# Designing a minibinder for the CNA-B domain of Colossin-A

Binding a β-rich surface poses a double chemical problem: exposed backbone groups need hydrogen-bond partners, while the side chains around them need compatible neighbors. Here that surface belongs to the CNA-B domain of Colossin-A from *Dictyostelium discoideum*, and the partner is a 91-residue minibinder. All the complexes are models, and every outcome is predicted from them rather than measured.

Target sequence: VEGITVRIYDSNFNFITSTVTNPSGIYIFDNLYPGVYNLAITPPVGFTISNNTLQDNKANATGYISIDLS

Starting binder: DQVIIIGSENPEEGAKALEKVLLKKVKSPKERKKVKRIVKRIKKIMERLAKEIEKEPPGEAVIKEEVVTVNLDGEDITILILMQKNLFSPQ

Co-folded model of the target and the binder:
């Protein structure tokens, strides 16, 4: 989905940066340091994050995707 | 050391977007050829993850991930691949 804002936060949930999905629905965060991150994907208007988004439990109930690349 | 996170629903388009980012990081023709090989490998990983996602019940939200570490110009770059489908439900 194009035009979706994706936000990335550090381990203490301090905002780092955001990006927007391109016409093909791709998002990239570049030039990060190794570390622990949390991603928030903003649903389109009229939508919510699906309750079963977490086949592997990568996104919690609050819609954050936990990432450990330390 | 660097980390790149890429989220995609489409292996072909995801690979193209990643290639563009990686080509900016290298200067020589030798390293650019290395980028093309890396992207080809990552595209295959994305394709495999997309096939795994298709095994899930229709309409279910899924995220599959894989980590790849590559070296470009002597620097290790860790790439987290997030392949995803159906993340949103109507309200």
């Amino acid at each position: 989905v194009e035009g979706i804002t994706v936000r990335i936060y550090d381990s203490n949930f301090n905002f780092i940066t955001s990006t927007v999905t391109n016409p093909s629905g791709i998002y990239i965060f570049d030039n990060l340091y190794p570390g622990v991150y949390n991603l928030a994907i903003t649903p389109p208007v009229g939508f919510t994050i699906s309750n079963n988004t977490l086949q592997d439990n990568k996104a919690n109930a609050t819609g954050y995707i936990s990432i450990d690349l330390s | 050391d660097q980390v790149i996170i890429i989220g995609s629903e489409n292996p072909e388009e995801g690979a193209k977007a990643l290639e563009k980012v990686l080509l900016k990081k290298v200067k020589s023709p030798k390293e650019r050829k290395k980028v093309k090989r890396i992207v080809k490998r990552i595209k295959k990983i994305m394709e495999r993850l997309a096939k795994e996602i298709e095994k899930e019940p229709p309409g279910e939200a899924v995220i599959k991930e894989e980590v790849v570490t590559v070296n470009l110009d002597g620097e290790d770059i860790t790439i987290l691949i997030l392949m995803q489908k159906n993340l949103f439900s109507p309200q």

Initially, the binder's first strand pairs with the backbone of target Tyr27, Phe29 and Leu32, and its C-terminal segment pairs with target Gly46, Thr48 and Ser50. Each variant is built on the running best and compared with it.

## The first strand and its surroundings

The N-terminal edit p.Asp1Asn ranks slightly higher and becomes the running best. Binder Asp1 rests against target Pro34, whereas the neutral Asn only grazes target Leu32 and Tyr33. Farther away, binder Ile63 gains a backbone hydrogen bond to target Asn57, so the small benefit need not be local.

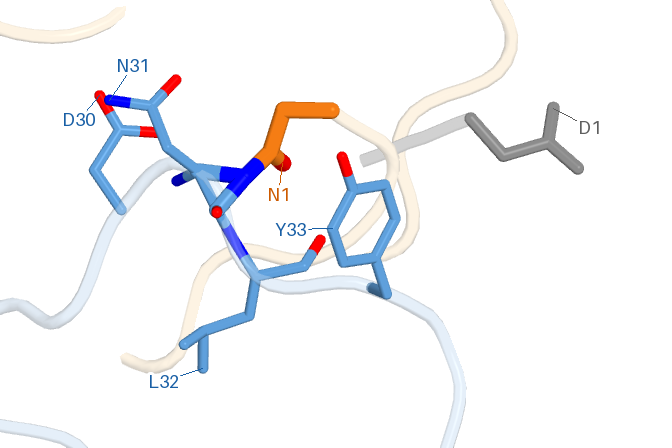
The p.Asp1Asn edit near target Asp30, Asn31, Leu32 and Tyr33, with the old binder overlaid on the new pose, the old side chain gray, the new one orange and target residues blue. The close-ups each come from a single predicted structure, whose polar contacts are dashed; a bond that most other predictions lack is treated as absent in the text.

At the same position, p.Asn1Val is expected to hurt, so Asn stays. Val restores the contact with target Pro34, but hydrogen bonds from binder Glu60 to target Asn52 and from binder Phe88 to target Ser50 disappear. Touching that proline apparently offers little by itself.

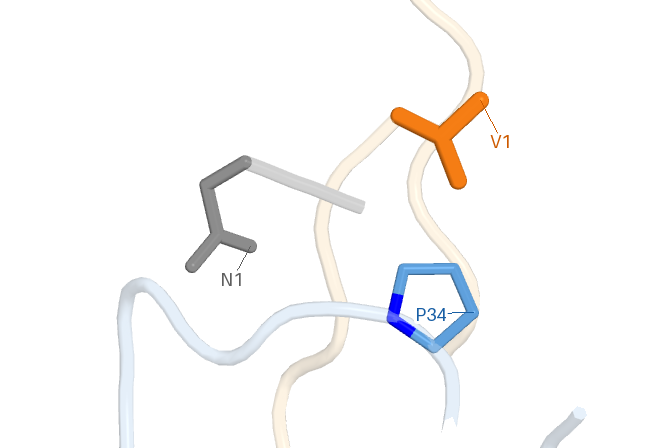
The p.Asn1Val edit beside target Pro34, with the old binder overlaid on the new pose.

The combination p.Gly7Ser/p.Glu60Gln/p.Asn86Tyr ranks about level with the running best and is not kept. In the binder's first strand, Ser7 preserves the backbone pairing with target Tyr27 and adds packing against it. In the binder's loops, Gln60 touches target Asn52 without the former hydrogen bond, and Tyr86 retains the backbone bond to target Ser50. Bonds made through the main chain can survive quite different side chains, which may account for some of this tolerance.

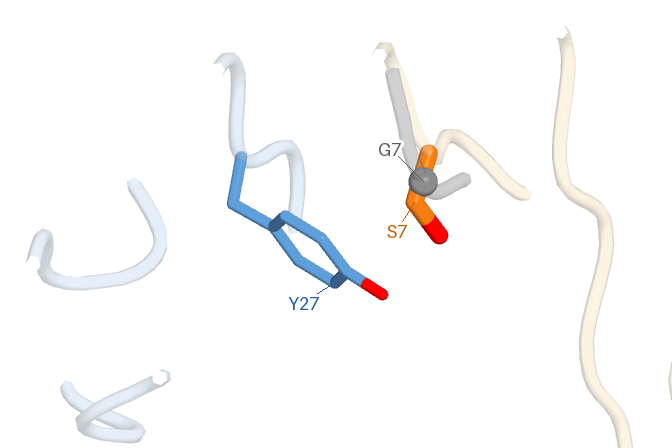
The p.Gly7Ser edit beside target Tyr27.

For p.Asn1Asp/p.Ile4Leu/p.Ser89Lys, the predicted effect is roughly neutral, and the running best stands. Binder Asp1 returns to target Pro34, while binder Leu4 reaches target Ile28 as well as Asp30. In the binder's C-terminal strand, Lys89 keeps its backbone bonds but trades serine's side-chain hydrogen bond to target Ser50 for packing against target Thr48 and Ser50. The edits could be individually harmless or could offset each other.

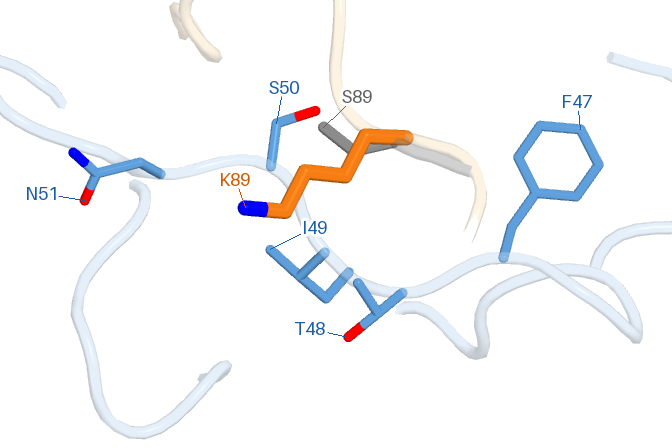
The p.Ser89Lys edit alongside target Phe47 through Asn51.

## The central strands and target Tyr27

In the binder's second strand, p.Ile63Arg scores about even with the running best and is set aside. Ile contacts target Thr53, Asn57 and Ile65, while Arg lies against target Lys58 and Ile65. Arginine's long aliphatic stem may substitute for part of isoleucine's nonpolar surface.

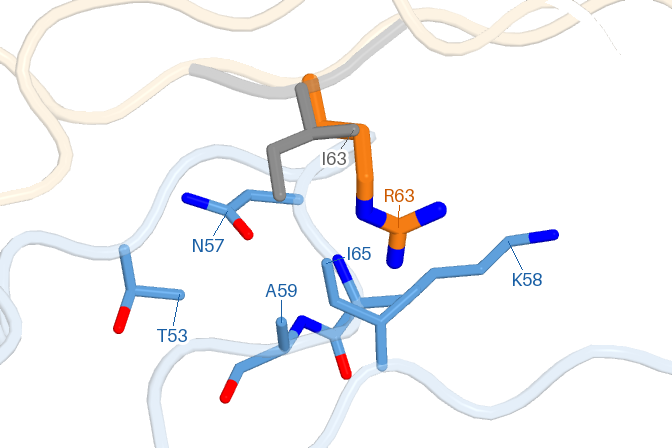
The p.Ile63Arg edit among target Thr53, Asn57, Lys58, Ala59 and Ile65.

The third-strand edit p.Gln84Val ranks lower and is dropped. Gln hydrogen-bonds to target Tyr27, but the shorter, nonpolar Val finds no lasting partner on the target. Contacts also shift along the binder's first helix, where Ala17 leaves target Ile26. The simplest inference is that binder position 84 benefits from a polar group placed to meet the tyrosine.

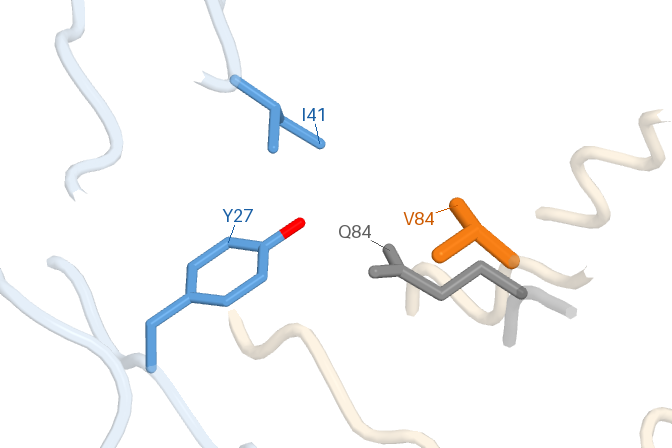
The p.Gln84Val edit near target Tyr27 and Ile41.

With p.Val3Phe/p.Ser8Trp/p.Gln84Tyr, the predicted effect is strongly negative, and none of the edits is retained. In the binder's first strand, Phe3 keeps valine's neighbors and adds contacts with target Asn31 and Leu69, while Trp8 only skims target Gly25 and Ile26. Binder Tyr84 settles against target Ile41 and lacks the hydrogen bond to target Tyr27. That loss echoes the valine result, although any of these bulky rings could contribute to the penalty.

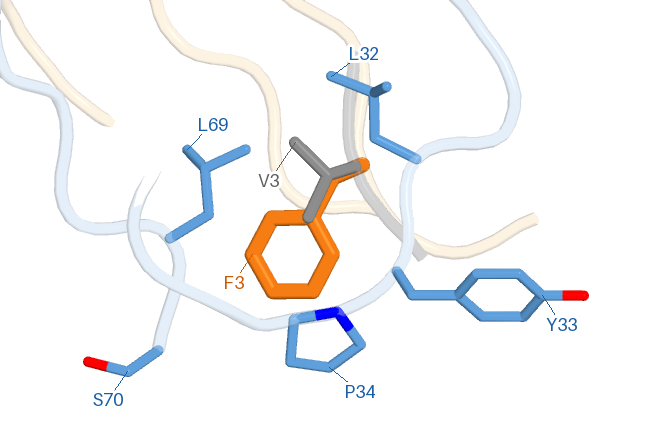
The p.Val3Phe edit among target Leu32, Tyr33, Pro34, Leu69 and Ser70.

The variant p.Ser8Ala/p.Lys43His/p.Gln84Glu scores above the running best and replaces it. Binder Glu84 hydrogen-bonds to target Tyr27 and also packs against it. Binder Ala8, like Ser before it, hardly reaches target Ile26, and position 43 in the binder's second helix has no persistent target contact as either Lys or His. A carboxylate is a good acceptor for a tyrosine hydroxyl, making Glu a plausible contributor, but no variant separates it from its companions.

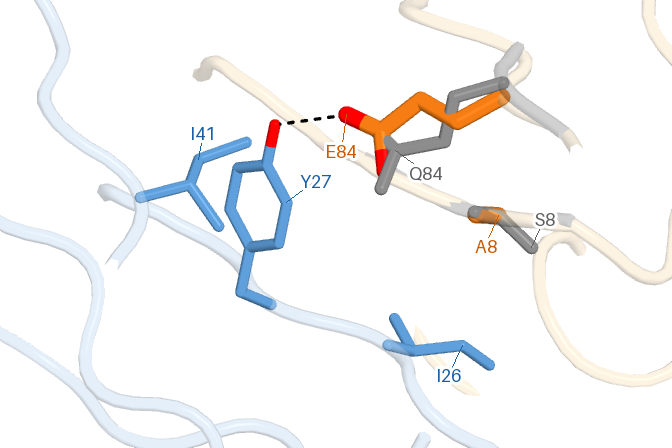
The p.Gln84Glu and p.Ser8Ala edits with target Ile26, Tyr27 and Ile41.

Nearby in the third strand, p.Leu82Lys leaves the ranking essentially unchanged and is not adopted. Leu only brushes target Tyr27 and Leu39, whereas Lys makes fuller contact with the latter. Meanwhile, binder Ile63 loses target Ile65 and binder Leu87 loses a backbone hydrogen bond to target Ser50, possibly canceling the gain.

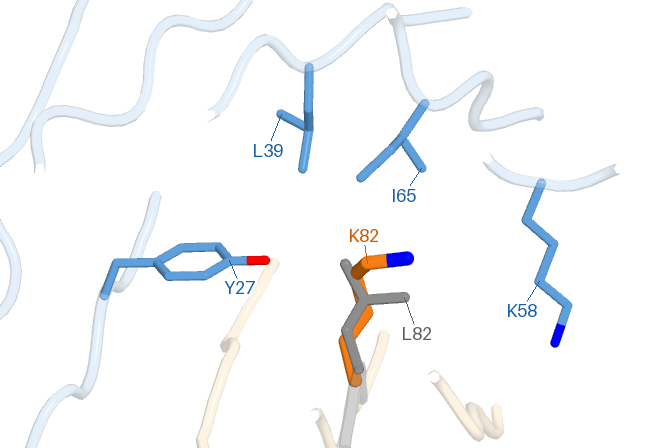
The p.Leu82Lys edit among target Tyr27, Leu39, Lys58 and Ile65.

## The target loop from Ser50 to Asn57

The loop edit p.Glu60Ala is expected to help slightly and is carried forward. In the running best, binder Glu60 makes only glancing contact with target Asn52, and Ala is similarly marginal against target Leu54. However, neighboring binder Ala61 gains a main-chain hydrogen bond with the backbone of target Leu54. Removing a long, charged side chain may let the loops pair more comfortably.

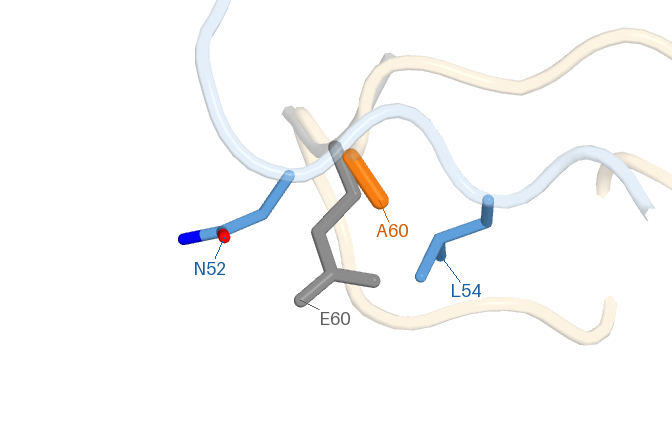
The p.Glu60Ala edit near target Asn52 and Leu54.

Combining p.Ile63Tyr/p.Leu80His/p.Leu87Asp gives a variant that ranks far worse and is discarded. Binder Tyr63 keeps target Gln55 and Ile65 but exchanges target Thr53 for Leu54 and Asp56. Binder His80, in the third strand, still meets target Ile67 and Leu69, and binder Asp87 preserves its loop's backbone bonds to target Ser50. Binder Ala61, though, loses both its packing and its backbone pairing. That disruption may matter, as may the cost of desolvating polar groups where leucines sat, but the causes cannot be separated.

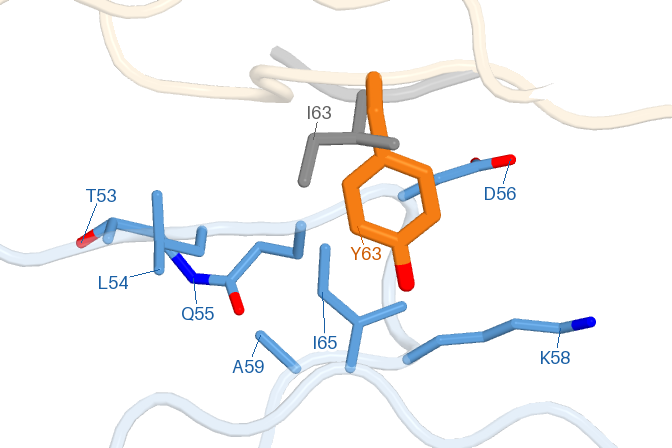
The p.Ile63Tyr edit with target Thr53 through Asp56, Lys58, Ala59 and Ile65.

On its own, p.Ala61Thr scores slightly below the running best, so Ala remains. Ala sits against target Thr53 and pairs with the backbone of target Leu54. Thr instead contacts target Ser50, Asn52 and Asn57, hydrogen-bonding to both asparagines. These new polar contacts seem not quite to repay the loss of the earlier arrangement.

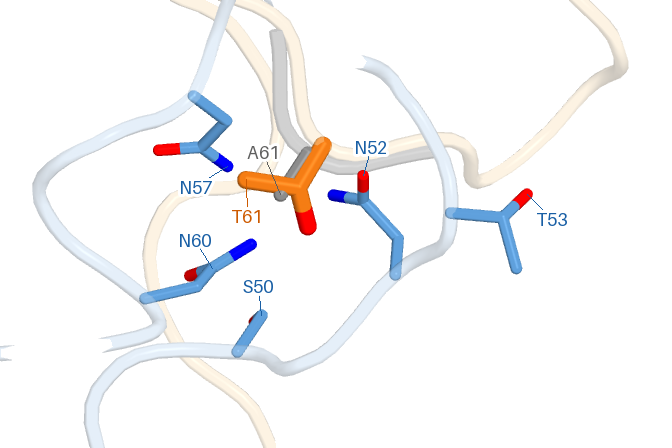
The p.Ala61Thr edit among target Ser50, Asn52, Thr53, Asn57 and Asn60.

## The binder's C-terminal segment

The predicted effect of p.Val67Ile/p.Ser89Asn/p.Gln91Asn is negative, leaving the running best in place. Binder Ile67, in the second strand, touches target Leu69 just as Val does, and binder Asn89 reproduces serine's bonds to target Thr48 and Ser50. The shorter binder Asn91 still pairs with target Gly46 but no longer reaches target Thr48. Binder Ala61 also loses its bond to target Leu54, while binder Ile63 pairs with target Thr53. Either loss could contribute, and no single edit can be blamed.

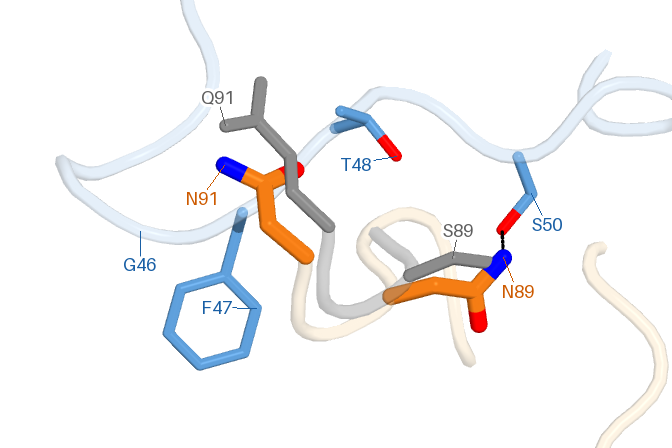
The p.Gln91Asn and p.Ser89Asn edits along target Gly46, Phe47, Thr48 and Ser50.

In the fourth strand, p.Phe88Leu ranks about the same and is not taken up. Phe spreads across target Val1, Ile4, Ile41, Pro43, Pro44, Phe47 and Ile49, whereas Leu keeps only the prolines and target Ile49. A smaller hydrophobic residue appears adequate, though the contacts do not explain why so much packing can go at so little cost.

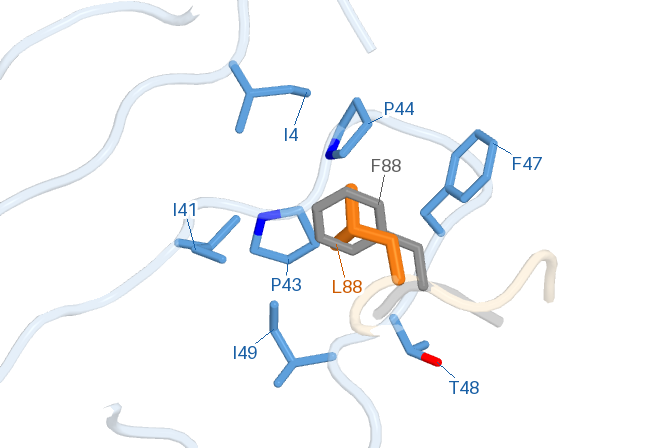
The p.Phe88Leu edit among target Ile4, Ile41, Pro43, Pro44 and Phe47 through Ile49.

## The interface as a whole

The best design overall carries p.Asp1Asn/p.Ser8Ala/p.Lys43His/p.Glu60Ala/p.Gln84Glu. It ranks far higher than the starting binder, and its interface is predicted with confidence.

Final binder: NQVIIIGAENPEEGAKALEKVLLKKVKSPKERKKVKRIVKRIHKIMERLAKEIEKEPPGAAVIKEEVVTVNLDGEDITILILMEKNLFSPQ

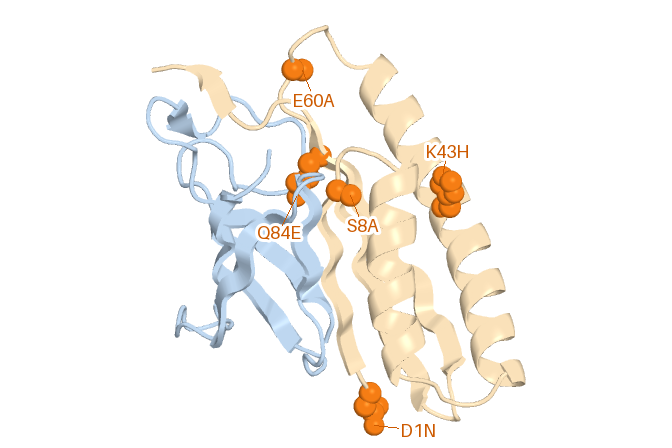
The final complex, with the target pale blue, the binder pale orange and the side chains that differ from the start as orange spheres.

The predictions favor a binder that pairs backbones at both ends of its chain: positions 3, 5 and 7 with target Leu32, Phe29 and Tyr27, and positions 87, 89 and 91 with target Ser50, Thr48 and Gly46. Nonpolar side chains accompany this pairing, including binder Val3, Ile5 and Ile6 along the first strand and binder Leu80 against target Ile67 and Leu69. Either Phe or Leu suits binder position 88. From the first helix, binder Lys25 supplies a salt bridge to target Asp30, although no variant tests its value.

At binder position 84, the models prefer Glu or Gln, which can hydrogen-bond to target Tyr27. They lean toward small alanines at binder positions 60 and 61, where the loop pairs with target Leu54, and toward Asn at the N terminus. They disfavor Val at binder positions 1 and 84 and, mildly, Thr at 61. The combined edits at binder positions 67, 89 and 91 also rank lower. The largest predicted penalties come from sets of edits that are best avoided as sets: aromatic rings at binder positions 3, 8 and 84, and Tyr at 63 together with polar replacements for the leucines at 80 and 87.